# Editing a minibinder against CyaY

The target was the iron-sulfur cluster assembly protein CyaY, from Pseudomonadota: MDEATFLVAAEATMQQLEAAIEMAAEAADVDVDIDLQAGGVLQLTFEDDSQIIINRHAVAREIWVAARSGGFHFRPEGNQWRGTRDGQDLWSMLTTLISQQVGTTLKLIR

The starting design was a 67-residue minibinder: SSELEKKIFKLMKKMFPIFRKIQEEEESPDSDSEESKKKIKKYIKMYEKLDKELDKLAAELKKEEQQ

Co-folded model of the target and the binder:
């Protein structure tokens, strides 16, 4: 995948994640500060000041996630984002990480 | 919050500027130059070191929570 194609796909994914997380947090009545920053960084801040940071890296062709449970890297595979270490889907991983952070199950709807 | 959670928070504060530097370099006009590619590789290596430390602290926290 070339850089321009990656940037388009990653930007679309980051915008979809921002919207989906906002909807899920509202539906679950949880307070999450959701900030999609310039340069393609999506920062989540929770009530205990903990964070999940989602970032795109054009040269690496990856989306990177940092959370209290570790660091996770995702590469495009077809129309999906798959973990480079375990093949786990980005949306499934974020659902797990966010649900753990807020202490209740959230569902991210694409 | 636990001492491990405070250490993880502090570590992620160190990782955050590295994410920013990688993004800034990738979006610069000279991002495809050899000098820019070297900077990006250096930042990625620094991040990988901190990522490994994050994984260690996360494993310790999980172990503590299972006690």
């Amino acid at each position: 995948m070339d850089e321009a194609t990656f940037l388009v796909a990653a930007e679309a994914t980051m915008q979809q994640l921002e919207a989906a997380i906002e909807m899920a947090a509202e539906a679950a009545d949880v307070d999450v500060d959701i900030d999609l920053q310039a340069g393609g960084v999506l920062q989540l801040t929770f009530e205990d000041d903990s964070q999940i940071i989602i970032n795109r890296h054009a040269v690496a062709r990856e989306i990177w996630v940092a959370a209290r449970s570790g660091g996770f890297h995702f590469r495009p595979e077809g129309n999906q984002w798959r973990g480079t270490r375990d093949g786990q889907d980005l949306w499934s991983m974020l659902t797990t990480l966010i649900s753990q952070q807020v202490g209740t199950t959230l569902k991210l709807i694409r | 919050s636990s001492e491990l959670e405070k250490k993880i928070f502090k570590l992620m504060k160190k990782m955050f500027p590295i994410f920013r530097k990688i993004q800034e370099e990738e979006e610069s006009p000279d991002s495809d130059s050899e000098e820019s590619k070297k900077k990006i590789k250096k930042y990625i290596k620094m991040y990988e070191k901190l990522d490994k430390e994050l994984d260690k602290l996360a494993a310790e926290l999980k172990k503590e929570e299972q006690q």

The site lay across CyaY's strands, where Val41, Ile53, Trp64 and Ala66 offered nonpolar surface, bordered by charged residues including Asp48, Asp49, Arg56, Arg68 and Arg85. The binder covered it with two helices.

All structures and binding effects here were computed, and experiments might show something different. Each variant was built on the best design so far, called the baseline, and compared with it. Edited positions always belong to the binder.

## Variant 1: p.Arg20Glu, p.Glu27Trp and p.Leu61Tyr

In the binder's first helix, Arg20 hydrogen-bonded to target Gln37 and Glu27 formed a salt bridge with target Arg56. In the second, Leu61 rested against target Arg68. Versus the baseline, this variant was predicted to bind worse.

No reliable pose emerged, and the edits were dropped. Tryptophan could not have kept the salt bridge, but any of the three changes might have been responsible.

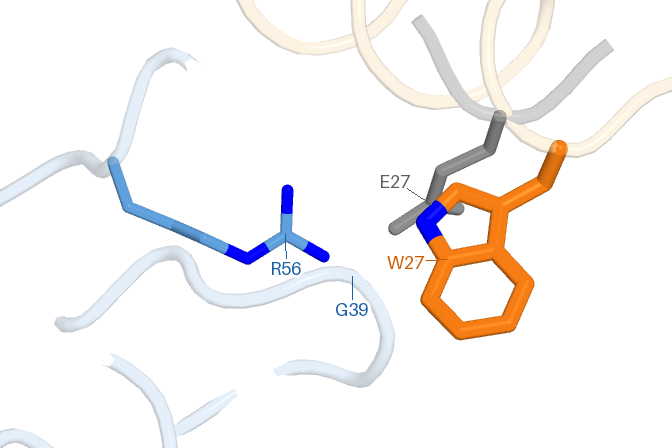
The p.Glu27Trp edit, with the old side chain gray, the new one orange, and target Gly39 and Arg56 blue. These views use one predicted model apiece and draw its polar contacts as dashes; the discussion ignores those that don't recur across predictions.

## Variant 2: p.Ile8Phe and p.Glu26Gln

Both edits fell in the first helix, where Ile8 touched target Arg68 and Glu26 grazed target Arg56, Ala58 and Val59. With these edits made, the binder was expected to bind far worse.

Its placement on CyaY was too uncertain for contacts to explain the loss, and the pair was discarded.

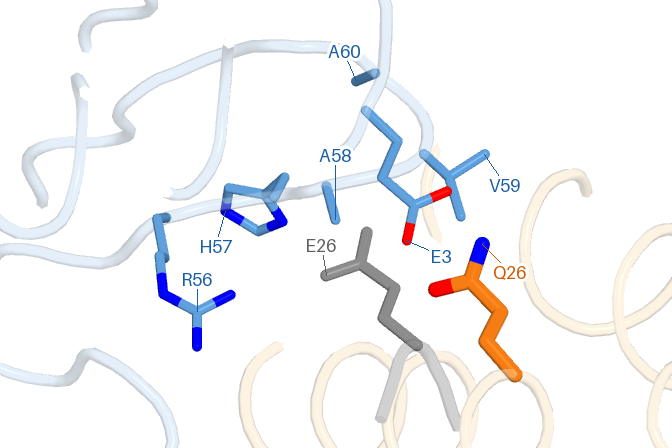
The p.Glu26Gln edit near target Arg56, His57, Ala58 and Val59.

## Variant 3: p.Glu26Thr, p.Glu27Gln and p.Ala58Trp

Glu26 sat at the fringe of the interface, Glu27 paired with target Arg56, and the binder's Ala58, in the second helix, lay against target Ser69. This variant was predicted to bind far less tightly than the baseline.

It had no dependable pose and was set aside. Crowding from the bulky tryptophan and loss of the charge facing target Arg56 were both plausible causes.

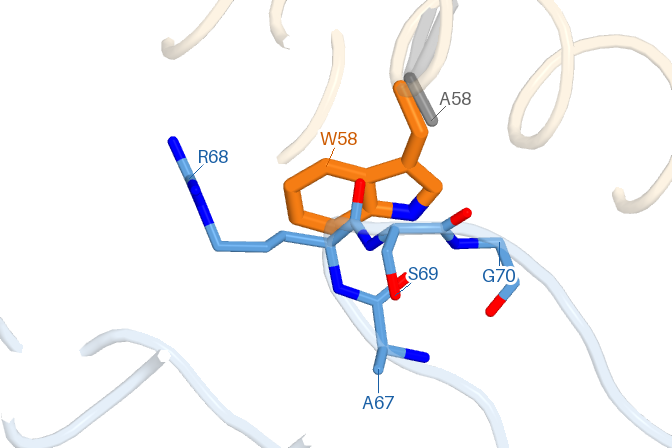
The p.Ala58Trp edit, overlaid on the baseline pose, beside target Arg68, Ser69 and Gly70.

## Variant 4: p.Leu61Pro

Leu61, late in the second helix, leaned on target Arg68. In the proline variant, the modelled bond with the target was far weaker than in the baseline.

The complex could not be placed with confidence, and leucine stayed. Proline lacks the backbone hydrogen that a helix uses for bonding, so it probably disturbed the helix as well as removing leucine's contact.

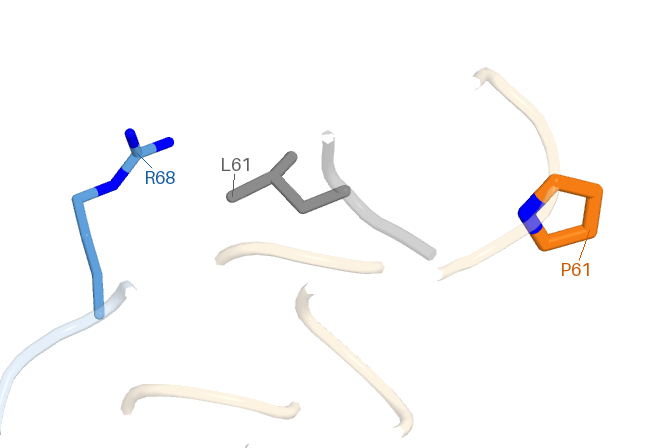
The p.Leu61Pro edit, overlaid on the baseline pose, beside target Arg68.

## Variant 5: p.Phe9Lys

Phe9, in the first helix, held its ring against target Asp49. Predicted affinity with lysine in its place: greatly improved.

Lys9 formed a salt bridge with target Asp48, hydrogen-bonded to that residue's backbone and touched target Ser50. Binder Lys13 also gained a salt bridge with target Asp49. This acidic loop apparently suited a flexible, positive side chain much better than an aromatic ring. The variant became the baseline.

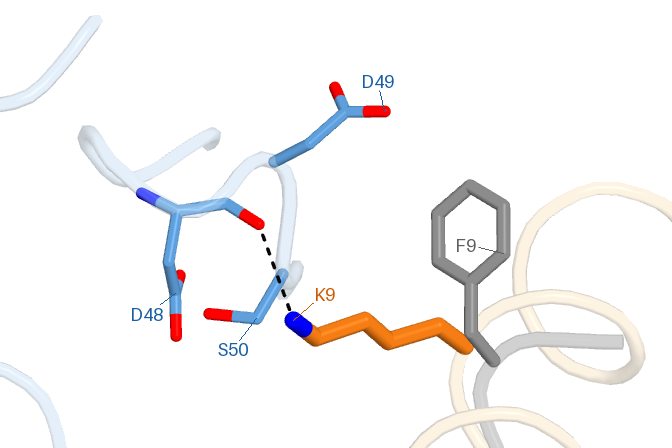
The p.Phe9Lys edit with target Asp48, Asp49 and Ser50.

## Variant 6: p.Glu5Asp and p.Leu54Gln

Glu5, early in the first helix, paired with target Arg68, while Leu54 in the second covered target Ala66 and Gly70. Here the edits sharply lowered predicted binding.

Asp5 kept the salt bridge, and Gln54 touched target Gly70 and hydrogen-bonded to the backbone of target Ala67. However, position 54 no longer covered Ala66, and binder Lys9 lost its salt bridge. A polar amide may have been a poor match for that nonpolar patch, though neither edit was tested alone. Both were dropped.

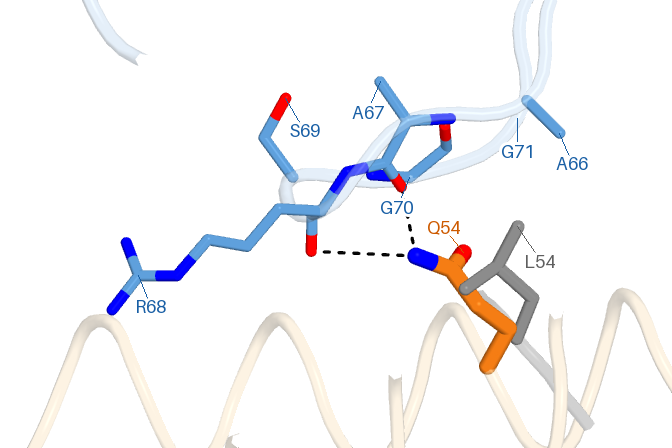
The p.Leu54Gln edit with target Ala66, Ala67 and Gly70.

## Variant 7: p.Leu54Pro and p.Glu65Trp

Along the second helix, Leu54 met target Ala66 and Gly70, and Glu65 formed a salt bridge with target Arg68. Versus the baseline, the variant was computed to bind far worse.

It yielded no trustworthy pose and was rejected. Proline could have distorted the helix, while tryptophan removed a charge that complemented the arginine.

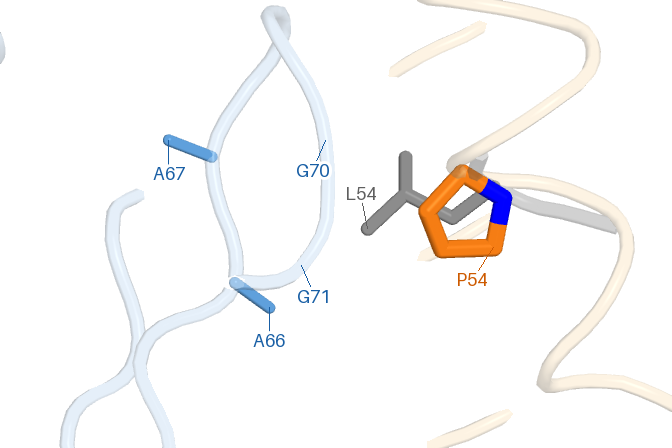
The p.Leu54Pro edit, overlaid on the baseline pose, near target Ala66 and Gly70.

## Variant 8: p.Arg20Ile and p.Ile44Thr

Arg20 touched and hydrogen-bonded to target Gln37, and Ile44, in the second helix, lay against target His57. With both edits made, the binder was expected to bind better.

Ile20 packed against target Gln37 and Val41, while Thr44 stayed against target His57 and added a hydrogen bond. Each seemed suited to its neighbour, a hydrocarbon beside valine and a hydroxyl beside histidine, so either could have helped. The pair was carried forward, even though binder Lys9 lost its salt bridge.

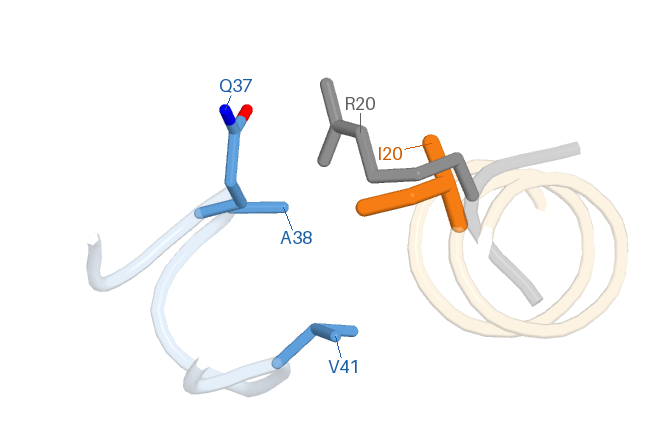
The p.Arg20Ile edit with target Gln37, Ala38 and Val41.

## Variant 9: p.Gln23Asn and p.Asp51Glu

Gln23 in the first helix touched target Gly40, and Asp51 in the second hydrogen-bonded to target His73. This variant was predicted to bind more tightly than the baseline.

Asn23 hydrogen-bonded to the backbone of target Gly39. Glu51 kept the histidine bond and also packed against target Gly71 and His73. Elsewhere, binder Ile40 reached target Val59, and binder Thr44 reached target Trp64. Changing side-chain length while preserving chemistry may have refined the fit. Both edits joined the baseline.

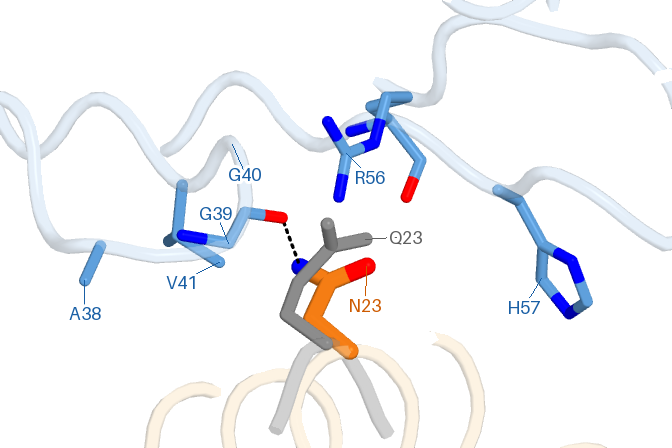
The p.Gln23Asn edit with target Gly39, Gly40 and Arg56.

## Variant 10: p.Glu5Met, p.Ile8Val and p.Asn23Leu

Glu5 formed a salt bridge with target Arg68, Ile8 rested on the same arginine, and Asn23 bonded to the backbone of target Gly39. In this variant, the modelled association was about as strong as in the baseline.

Met5 and Val8 both touched target Arg68, and Leu23 lay on target Gly40 and Val41. Nonpolar packing may have offset the lost polar bonds. The baseline stood.

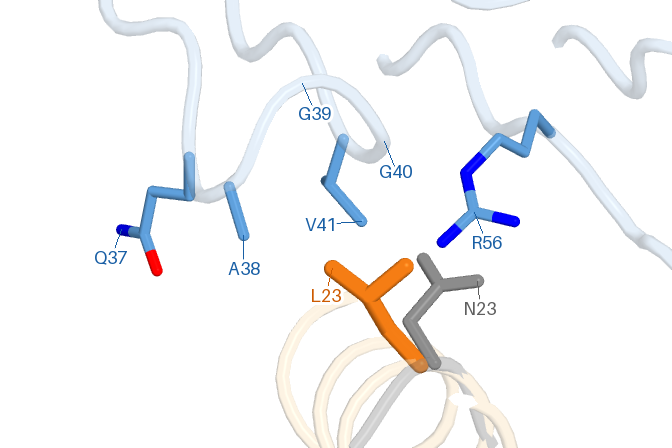
The p.Asn23Leu edit with target Gly39, Gly40 and Val41.

## Variant 11: p.Glu26Gln

By now, Glu26 hydrogen-bonded to the backbone of target Ala58 and Val59. Predicted affinity with glutamine: essentially unaltered.

Gln26 bonded to the backbone of target Arg56 and Ala58, suggesting that this position did not need a charge. The edit was not kept here. Its neutrality pointed toward p.Ile8Phe as the trouble in variant 2, although the baselines differed.

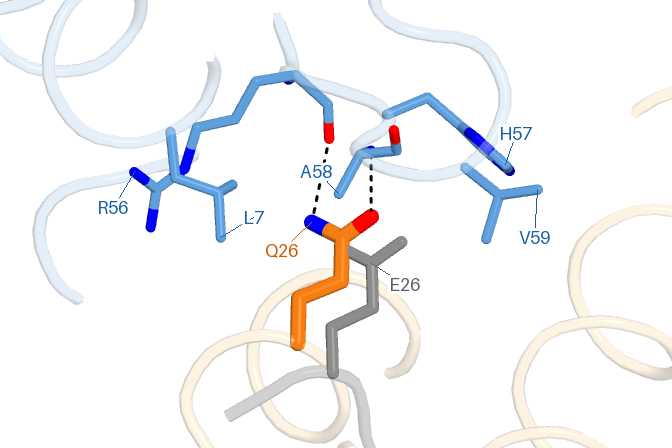
The p.Glu26Gln edit with target Arg56, Ala58 and Val59.

## Variant 12: p.Ile8Tyr and p.Phe19Leu

Ile8 touched target Arg68, while Phe19, further along the first helix, spread over target Asn55, Arg56, His57 and Trp64. Here the edits kept predicted binding roughly steady.

Tyr8 met target Ser50, Ala67 and Arg68 and hydrogen-bonded to the backbone of target Gln51, so an aromatic ring could fit at this position. Leu19 touched target Val41 and Asn55. Gains and losses may have cancelled, and neither edit was retained.

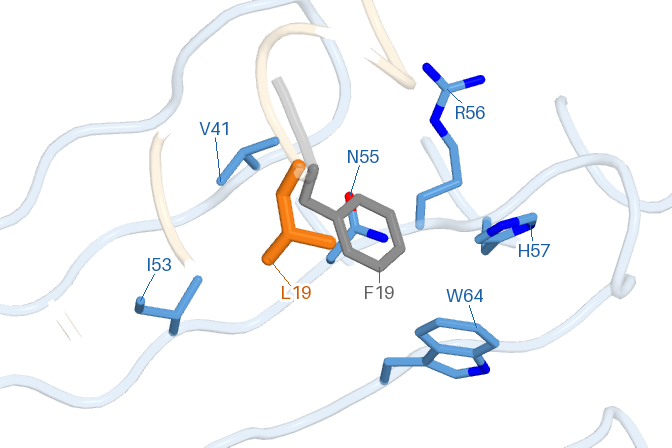
The p.Phe19Leu edit with target Val41, Asn55, His57 and Trp64.

## Variant 13: p.Met12Ile, p.Phe19Ala and p.Glu26Gln

Met12, in the first helix, lay across target Gln51, Ile53, Ala66 and Ala67. Phe19 covered target Asn55 through His57 and Trp64, and Glu26 bonded to the backbone of target Ala58 and Val59. Versus the baseline, this variant was predicted to bind better.

Ile12 touched target Gln51 and Ala67, Ala19 met target Val41 and Asn55, and Gln26 bonded as in variant 11. Binder Met15 and Ile22 reached target Ala66 and His57 respectively, and binder Lys9 regained its salt bridge. Less bulk may have let the helix settle differently. Because p.Glu26Gln alone had been neutral, the gain probably required at least one of the other edits. All three were carried forward.

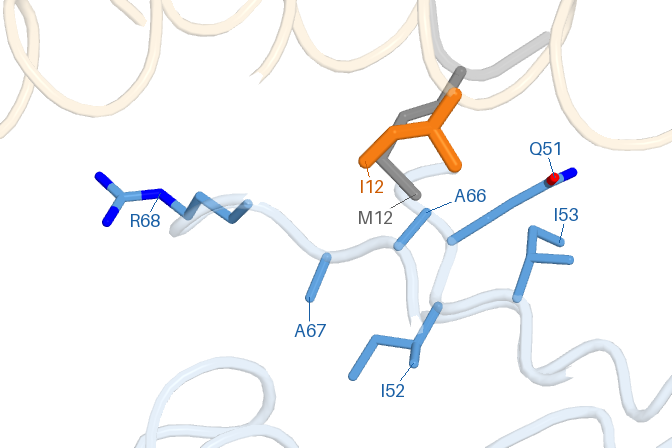
The p.Met12Ile edit with target Gln51, Ile53, Ala66 and Ala67.

## Variant 14: p.Gln26Ala

Gln26 hydrogen-bonded to the backbone of target Arg56 and Ala58. With alanine substituted, the binder was expected to bind about equally well.

Ala26 only brushed target Ala58, but binder Asn23 picked up a bond to the backbone of target Arg56. Either that compensated, or the glutamine's bonds had contributed little. The baseline kept Gln26.

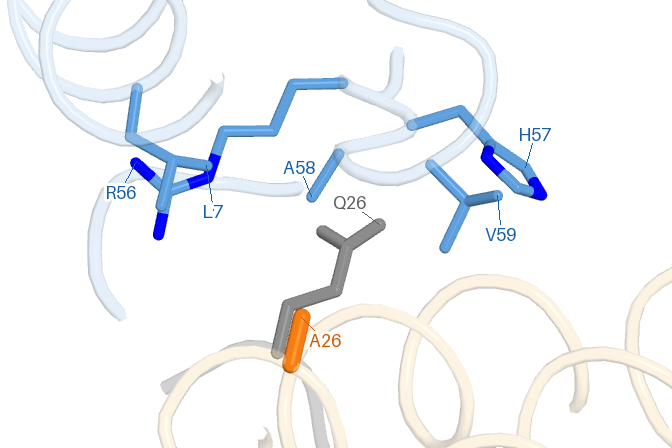
The p.Gln26Ala edit with target Arg56, Ala58 and Val59.

## Variant 15: p.Phe16Ala and p.Asn23Asp

Phe16, midway along the first helix, covered target Gln37, Val41, Gln43 and Ile53. Asn23 now touched target Gly40 and Val41 and hydrogen-bonded to target Arg56. The variant was predicted to bind about as well as the baseline.

Ala16 reached only target Ile53, while Asp23 preserved its packing and formed a salt bridge with target Arg56. The new charge pair might have balanced the missing ring, or the ring mattered less than its contacts implied. Neither edit was adopted.

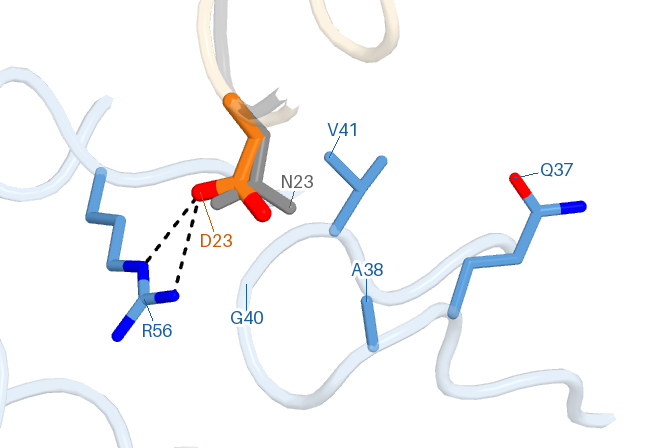
The p.Asn23Asp edit with target Gly40, Val41 and Arg56.

## Variant 16: p.Lys13Arg and p.Asp55Tyr

Lys13 paired with target Asp49. Asp55, in the second helix, paired with target Arg85 and bonded to the backbone of target Gly71. In this variant, computed binding was about as strong as in the baseline.

Arg13 merely grazed target Asp49 and Gln51, and Tyr55 scarcely reached target Arg85. The contacts did not explain this tolerance, although salt bridges exposed to water often contribute little. The baseline was unchanged.

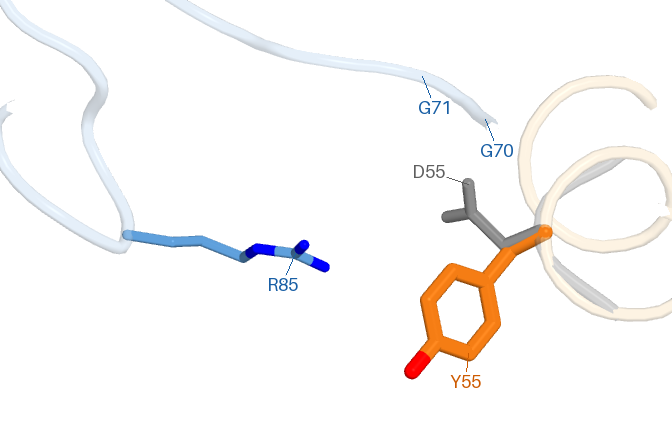
The p.Asp55Tyr edit with target Gly70, Gly71 and Arg85.

## Variant 17: p.Lys9Arg and p.Ser31Gly

Lys9 engaged target Asp48 and Ser50, whereas Ser31, in the binder's connecting loop, had no lasting target contact. Predicted affinity for the pair: about the same.

Arg9 reproduced lysine's interactions and also touched target Asp49, while Gly31 remained uninvolved. Either positive side chain appeared to satisfy the acidic loop. The edits were not kept.

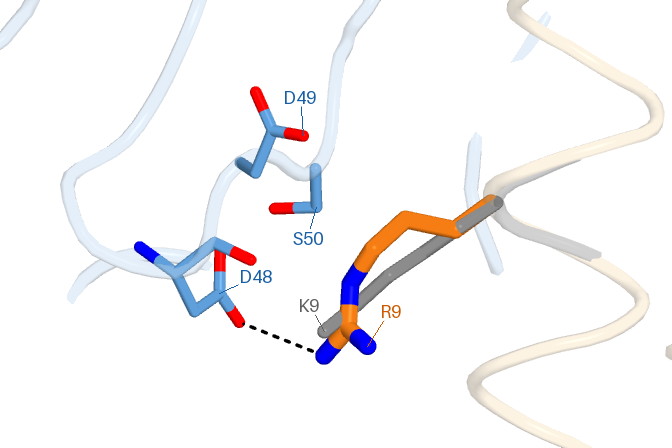
The p.Lys9Arg edit with target Asp48, Asp49 and Ser50.

## The final design

Variant 13 was the best overall, predicted to bind far better than the starting design. It carried p.Phe9Lys, p.Met12Ile, p.Phe19Ala, p.Arg20Ile, p.Gln23Asn, p.Glu26Gln, p.Ile44Thr and p.Asp51Glu, and its interface was modelled with confidence.

Its sequence was: SSELEKKIKKLIKKMFPIAIKINEEQESPDSDSEESKKKIKKYTKMYEKLEKELDKLAAELKKEEQQ

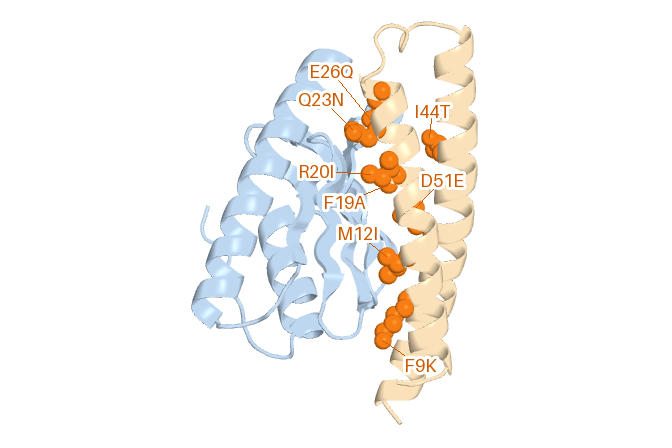
The final complex, with CyaY pale blue, the binder pale orange, and side chains that differ from the start as orange spheres.

## What CyaY wants from a binder

The predictions most clearly favored a positive side chain at binder position 9, facing the target's Asp48 and Asp49 loop. Across the strands, they favored compact nonpolar residues at binder positions 12, 19 and 20. Toward the edges, they favored hydrogen-bonding groups: binder Thr44 at target His57, binder Glu51 at target His73, and binder Asn23 near target Gly40 and Arg56. Apart from position 9, these preferences came from combined edits.

The best design also retained Leu54, Ala58 and Leu61 against the target stretch from Ala66 to Gly70, with binder Glu27 and Glu65 facing target Arg56 and Arg68. Every variant that altered one of these five was predicted to bind worse, though only Leu61 was changed alone. Binder positions 23 and 26 accepted varied chemistry, and 13, 16 and 55 tolerated the combinations tried.

The predictions argued against proline in the second helix and, less certainly, against a polar residue at binder position 54, a bulky one at 58, or loss of the negative charge at 27 or 65.